Q: The target is a DUF732 domain-containing protein from Mycobacteriaceae. Every structure and binding effect discussed here is computed, read from modelled complexes and how well their interfaces score, and none is measured.

Target sequence: MCLALGMVCLGGAATAAADDADYLYDLSNAGIGGPPDQLLQVGRGTCGRPRDASIAEISQSTALAEGDAAFLYDSAARFLCQ

Starting nanobody, the first parent sequence: QVKLEESGGGLVQAGGSLRLSCAASERTSSIYVMAWFRQAPGAEREFVAVISWREDYTYYADSVKGRFTISRDNAKVTVYLQMNNLKREDTAVYFCAVAVRSPFWSPGKNYDYWGQGTQVTVSS

The two are predicted to dock like this:
């Protein structure tokens, strides 16, 4: 996703598959973990969805505290959702 | 239904070491993670360390990093906390926790079962 001049454009590097590894590493550094496939599925499932509702949904489905669910949402937005 | 039995707590001098153990019942064959928490008088319960049961993942609170080591023995269904270079601020009741329903973990996770706690007191 391109942020320049309010124009929406896609940067190839931001969509690279290596972004999955960056997301998982970001979570690990925050002490958030689980099976990689499931963490990615949860993260990708939040793309384009409202933050507050998604945090509650993540927290309920994963048993993570809301603060940690918020971290996961923000990390997914940064690395997975472009 | 899951029983968690902590042991190894006690009184120790500052700079000393202590090793805590927590054994879980065999009925918890679907363990995902085990963790240690602690609670000092008048304080909120605080995360100490977590270990994944199948992966090689550990995570520590900043306050104990480099001094405490979490480890596990899967055959005994037991988690350990080796505590070195103990300080007065480590004085607390230490609780073992286990997650069996959800494969996800975090410092703030709501764990499924908890032990009764073991007292650690660091003097001087």
């Amino acid at each position: 996703m391109c942020l320049a001049l309010g124009m929406v454009c896609l940067g190839g590097a931001a969509t690279a598959a290596a972004d999955d590894a960056d997301y998982l590493y970001d979570l690990s550094n925050a002490g958030i973990g689980g099976p990689p496939d499931q963490l990615l599925q949860v993260g990708r499932g939040t793309c384009g969805r409202p933050r507050d509702a998604s945090i509650a949904e993540i927290s309920q489905s994963t048993a993570l505290a809301e603060g940690d669910a918020a971290f996961l949402y923000d990390s997914a937005a940064r690395f997975l959702c472009q | 239904q899951v029983k968690l039995e902590e042991s190894g707590g006690g009184l120790v001098q500052a700079g000393g070491s202590l090793r805590l153990s927590c054994a879980a019942s065999e009925r918890t064959s679907s363990i995902y993670v085990m963790a240690w928490f602690r609670q000092a008088p008048g304080a909120e319960r605080e995360f100490v360390a977590v270990i994944s049961w199948r992966e090689d993942y550990t995570y520590y609170a900043d306050s104990v990093k480099g001094r405490f080591t979490i480890s596990r023995d899967n055959a005994k269904v037991t988690v350990y906390l080796q505590m070195n270079n103990l300080k007065r601020e480590d004085t607390a009741v230490y609780f073992c926790a286990v997650a069996v329903r959800s494969p996800f973990w975090s410092p703030g996770k709501n764990y499924d079962y908890w032990g009764q706690g073991t007292q650690v007191t660091v003097s001087s």

Take the binder's S106, in CDR3, counting residues straight along the chain. Does S106->H lose or gain affinity relative to the parent sequence?

A: It loses affinity, by a large predicted margin. In the parent sequence, S106 sits against the target's I32 and D68 and hydrogen-bonds to D68. With H106 the model finds no placement it can trust, so there are no new contacts to read. Histidine can also form hydrogen bonds, so its greater size is the likelier problem. The parent sequence stays as it is.

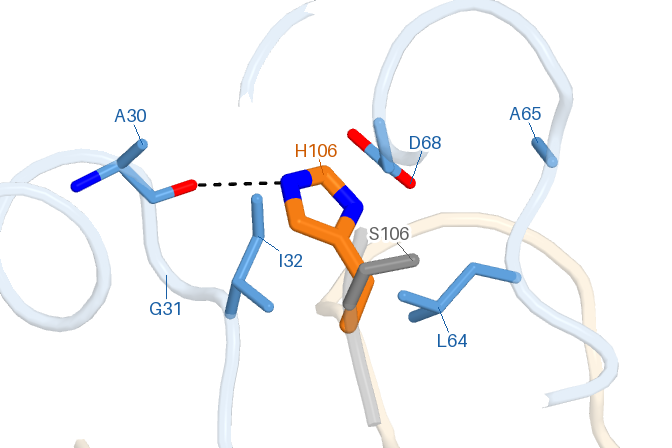
S106->H in close-up, with the old side chain gray, the new one orange and the target's residues, including I32 and D68, blue. Only one of the repeated predictions is pictured each time, with dashes for its possible hydrogen bonds; the description keeps to bonds found in a majority of the models.

Q: Next, Y57->R/Y59->F/P103->Y, two mutations in CDR2 and one in CDR3. Characterise the binding outcome.

A: Badly impaired binding is predicted. Before the change, the binder's Y57 only grazes the target's S28 and I32, Y59 rests on G31, and P103 rests on P35. The triple variant has no reliable modelled placement, so the fate of those contacts is unknown. One possible reason is that tyrosine is much bulkier than proline at 103, but this step cannot divide the blame among the three. The parent sequence is kept.

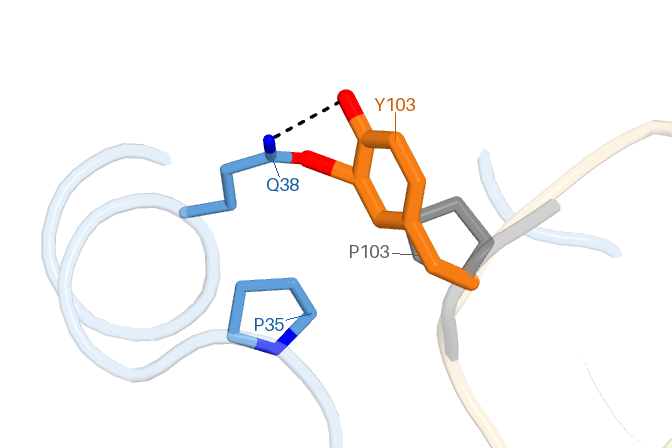
The P103->Y part of the triple variant, beside the target's P35 and Q38.

Q: Classify V33->A/W105->Y/K109->R as affinity-enhancing, affinity-reducing or neutral. V33 is in CDR1, the other two in CDR3.

A: Affinity-enhancing, by prediction. Position 33 has no lasting contact with the target before or after. Y105 keeps what W105 had: a backbone-to-backbone hydrogen bond with the target's G33, and contact with G33 and G34. K109 only skims the target, whereas R109 lies against A63 and L64. The binder's G108 also gains a backbone-to-backbone hydrogen bond with A65. The added contacts around 108 and 109 may explain the gain, though the three mutations are not separated. All three are carried into the new parent sequence.

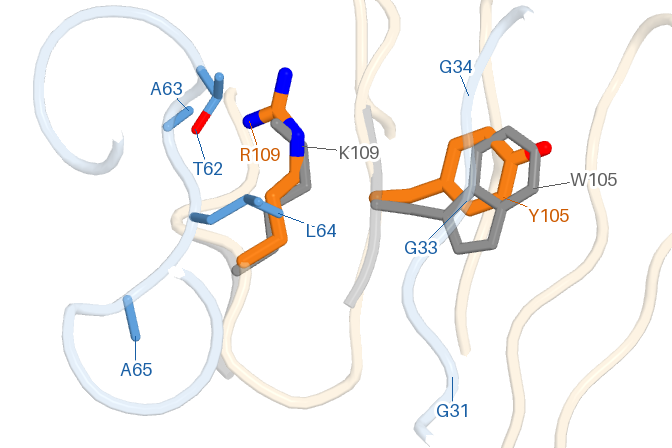
W105->Y and K109->R, near target residues G33, G34, A63 and L64.

Q: If R109->G were the only difference from this new parent sequence, would binding remain the same?

A: Yes, about the same, according to the prediction. G109 has no side chain to lay against A63 and L64, and only light touches remain. G108 loses its hydrogen bonds to A65 and D68. In exchange, the binder's Y57 reaches G33, and the S102 side chain moves its hydrogen bond from the backbone of T62 to that of A63, which it now also touches. These gains may offset the losses. R109 stays.

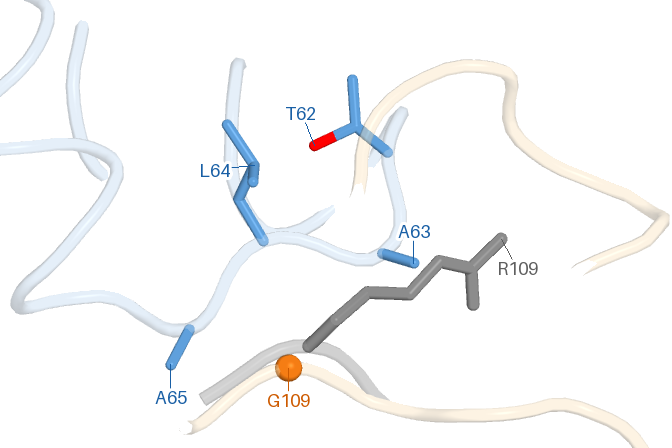
R109->G, near target residues T62, A63, L64 and A65.

Q: Is the S52->H/R54->E/P103->G variant a stronger binder? The first two mutations are in CDR2, the third in CDR3.

A: No, it is predicted to be a much weaker one. S52 and R54 have no lasting contact with the target in the parent sequence, while P103 rests on the target's P35. The variant has no dependable modelled pose. Glycine at 103 removes the side chain that meets P35, which may contribute, but the CDR2 mutations could matter too. The parent sequence is unchanged.

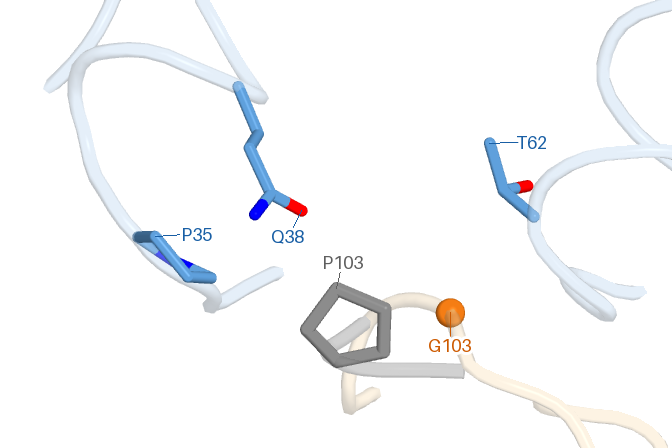
The P103->G part of the triple variant, near target residues P35, Q38 and T62.

Q: Now P103->A alone. Pick the right word for its binding: stronger or weaker?

A: Weaker, and the predicted drop is large. A103 still touches the target's P35, but the binder's Y105 no longer reaches G34. Alanine is smaller than proline and lacks its rigid ring, so the loop may be held less well. The surviving P35 contact shows that touching this residue is not enough. P103 stays.

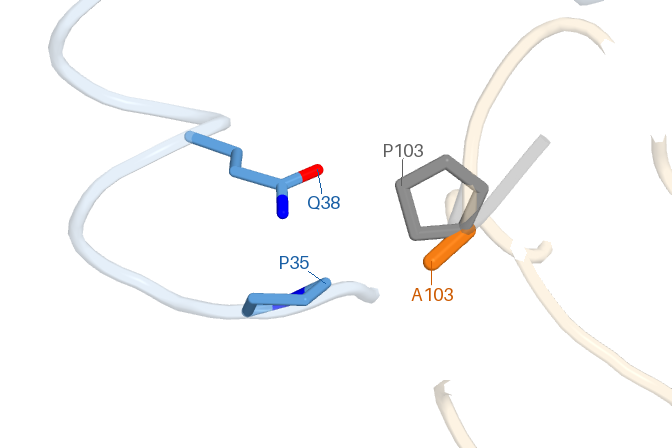
P103->A, beside the target's P35 and Q38.

Q: And P103->I, again alone: does it lose or gain affinity?

A: It loses affinity, with another large predicted drop. I103 keeps the contact with P35 and even adds one with Q38, so the listed contacts don't explain the result. Isoleucine is greasy and larger than alanine, yet it too lacks proline's rigid ring, and that may be what counts. The parent sequence stands.

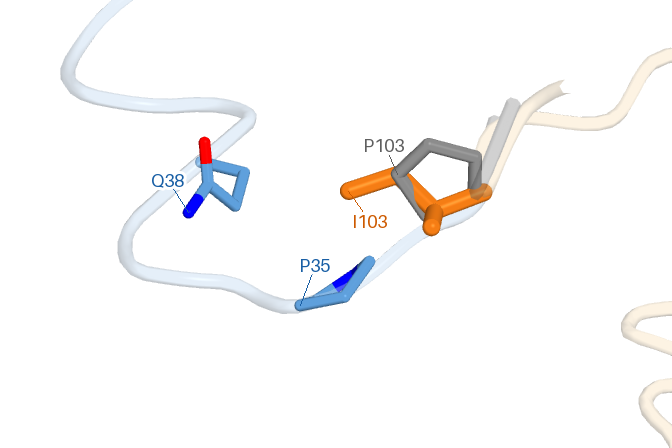
P103->I, beside the target's P35 and Q38.

Q: Characterise the binding outcome of F104->V, one position along in CDR3.

A: Impaired binding is predicted. F104 reaches the target's Q38, L39, V42, T62 and L64. V104 keeps L39, T62 and L64 but gives up Q38 and V42, although the binder's P103 picks up Q38. Valine is smaller and not aromatic, so it probably fills this largely greasy patch less fully. F104 is retained.

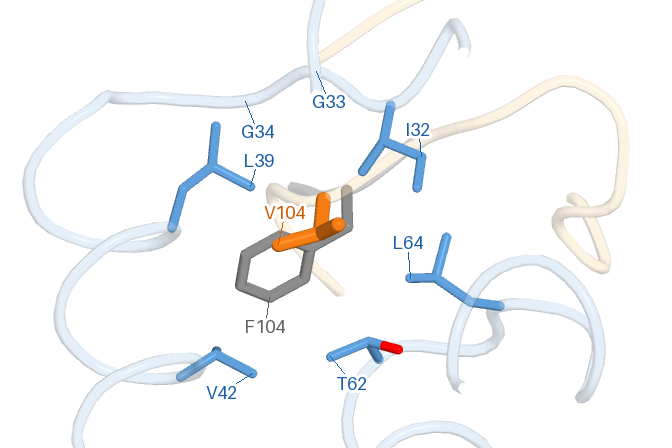
F104->V, near target residues L39, V42, T62 and L64.

Q: Classify R101->K, near the start of CDR3.

A: Affinity-enhancing, by prediction. Neither R101 nor K101 has a lasting contact with the target, and no other contact is reported to change. Both side chains are positively charged, so charge offers no easy answer, and the cause remains open. K101 joins the parent sequence.

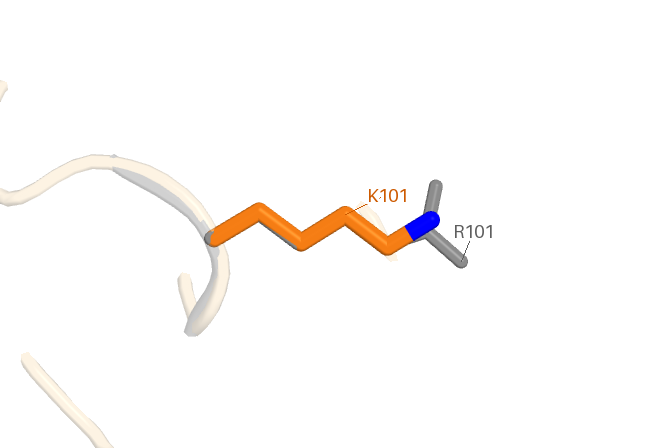
R101->K, with no target residue close enough to be drawn.

Q: If R109->Y were the only difference from the parent sequence, would binding remain the same?

A: No, it is predicted to decrease. Y109 still lies against the target's A63 and L64, and the binder's Y57 gains contact with G33 and a side-chain hydrogen bond to the backbone of I32. Two backbone-to-backbone hydrogen bonds disappear, however: G108 with A65 and N110 with A63. The rigid aromatic ring may disturb the loop here. R109 stays.

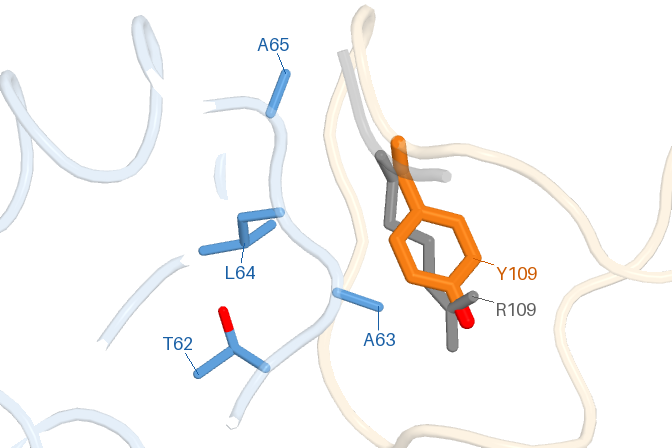
R109->Y, near target residues T62, A63, L64 and A65.

Q: Is the S106->L variant a stronger binder?

A: No, it's predicted to be far weaker. S106 touches I32 and D68 on the target and hydrogen-bonds to D68. Leucine is bulkier and cannot make a side-chain hydrogen bond, which would suit a place beside charged D68 poorly. The model gives no trustworthy pose, so this remains an inference. S106 is kept.

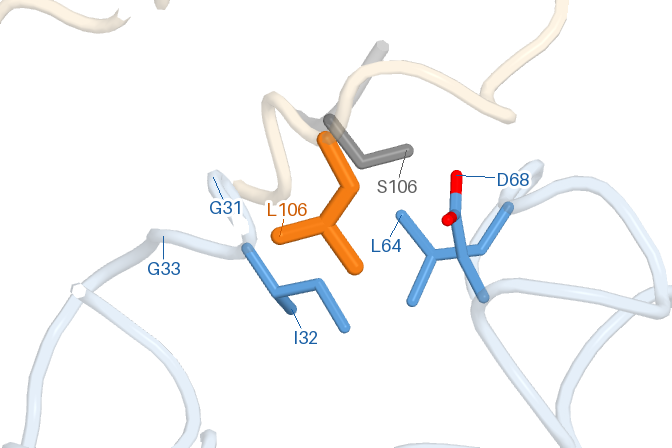
S106->L, with the variant laid onto the earlier design's pose, near the target's I32 and D68.

Q: Pick the right word for S102->P/P103->T/F104->L, three neighbours in CDR3: stronger or weaker?

A: Weaker, by a wide predicted margin. In the parent sequence, the S102 side chain hydrogen-bonds to the backbone of the target's T62, P103 meets P35, and F104 covers Q38, L39, V42, T62 and L64. The variant's placement is too uncertain to show what survives. Proline at 102 cannot supply serine's side-chain hydrogen bond, one plausible cost among three unseparated changes. None is adopted.

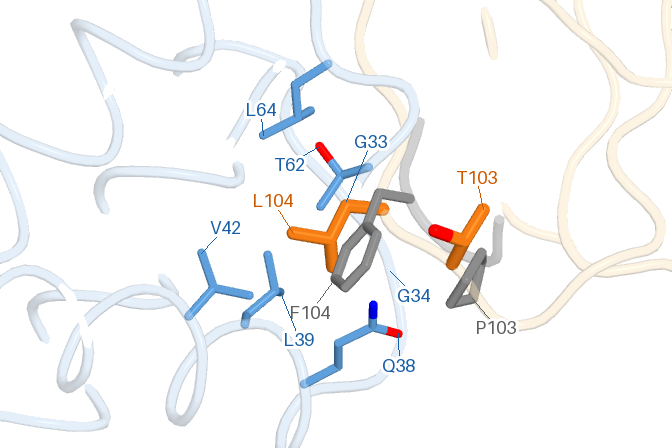
The P103->T and F104->L parts of the triple variant, near target residues Q38, L39, V42 and L64.

Q: Does K101->T lose or gain affinity relative to the parent sequence?

A: Neither, as far as the prediction shows; binding is about equal. Position 101 has no lasting target contact with either residue. Threonine carries no charge, so a positive charge here seems unnecessary. K101 stays.

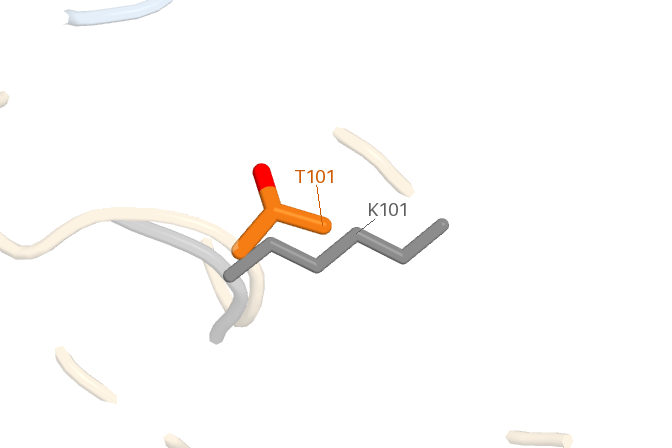
K101->T, with no target residue close enough to be drawn.

Q: Characterise the binding outcome of G108->P, late in CDR3.

A: Severely impaired binding is predicted. Through its backbone, G108 hydrogen-bonds to the target's A65 and D68. P108 has no lasting contact with the target at all. Proline is bulkier and far more rigid than glycine, so the loop probably cannot adopt the same shape. G108 stays.

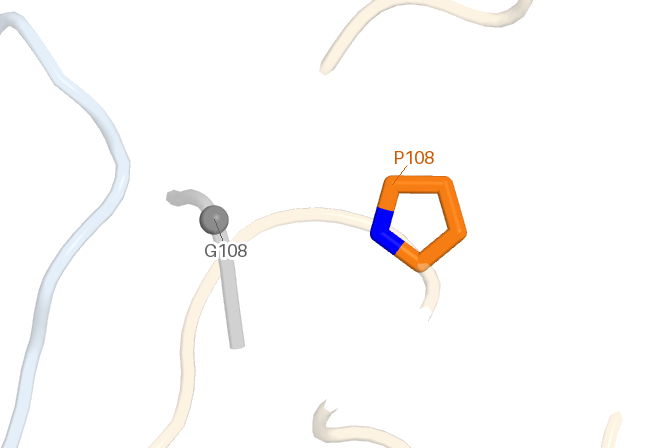
G108->P, with the old binder laid onto the new pose and no target residue close enough to be drawn.

Q: Classify Y57->H, in CDR2.

A: Affinity-enhancing, by prediction. In the current parent sequence, the Y57 side chain hydrogen-bonds to the backbone of the target's S28 and touches S28 and G31. H57 keeps all of that and adds a hydrogen bond to the side chain of S28. Histidine is smaller than tyrosine but still polar and aromatic, which may suit this spot. H57 enters the parent sequence.

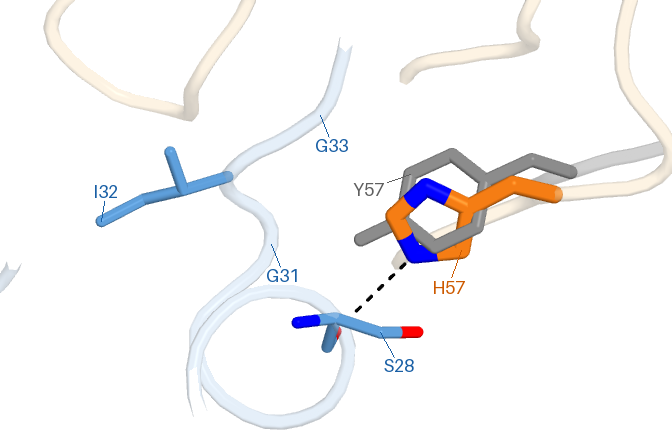
Y57->H, near target residues S28, G31, I32 and G33.

Q: If S102->N/P103->A/Y105->W were the only difference from that parent sequence, would binding remain the same? All three are in CDR3.

A: No, it is predicted to decrease greatly. N102 keeps the hydrogen bond to the backbone of T62 and adds contact with that residue. A103 still touches P35. W105 keeps its backbone bond with G33 but loses G34, and the binder's H57 loses every contact with S28. P103->A is also predicted to be very harmful alone in an earlier parent sequence, so it may weigh heavily here, but the shares of the other two are unknown. The parent sequence stays.

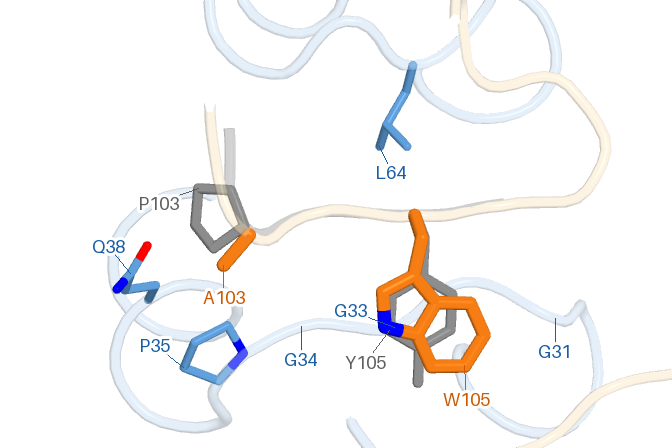
P103->A and Y105->W, near target residues G33, G34, P35 and Q38.

Q: Which design is the overall best, then?

A: The parent sequence carrying V33->A, Y57->H, R101->K, W105->Y and K109->R. It is predicted to bind far better than the starting nanobody.

Best design: QVKLEESGGGLVQAGGSLRLSCAASERTSSIYAMAWFRQAPGAEREFVAVISWREDHTYYADSVKGRFTISRDNAKVTVYLQMNNLKREDTAVYFCAVAVKSPFYSPGRNYDYWGQGTQVTVSS

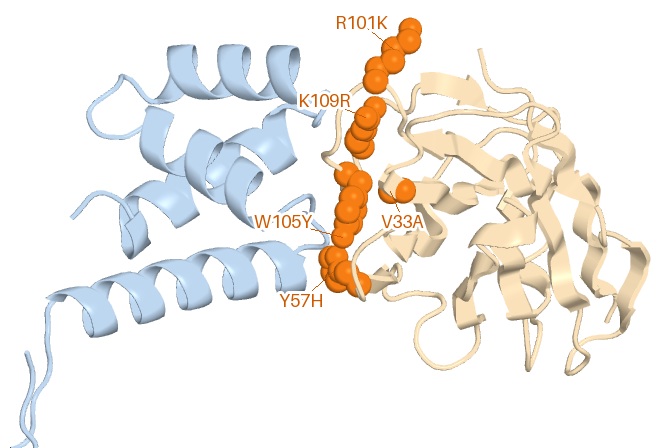
The whole final complex, target pale blue and binder pale orange, with the side chains that differ from the start as orange spheres.

Q: What does this target want from a binder?

A: The predictions favor a CDR3 that carries most of the interface, supported by CDR2.

At 103, keep proline against the target's P35: alanine and isoleucine each fail alone, and every combination that replaces it fares badly too. At 104, a large aromatic side chain suits the patch formed by Q38, L39, V42, T62 and L64; valine is too small. At 106, a small polar serine fits beside I32 and D68, and bulkier histidine and leucine should be avoided. At 108, keep flexible glycine, whose backbone bonds to A65 and D68, and avoid proline.

Position 109 is more forgiving: arginine and glycine come out about equal, while tyrosine is worse. At 57, histidine is favored for its hydrogen bonds to S28. At 105, tyrosine is a reasonable choice for meeting G33 and G34, but its advantage over tryptophan is never isolated. Serine at 102, bonding to the backbone of T62, is likewise tested only in combinations.

Finally, residues away from the interface can still matter. At 101, lysine is favored over arginine and threonine matches lysine, though no contact says why.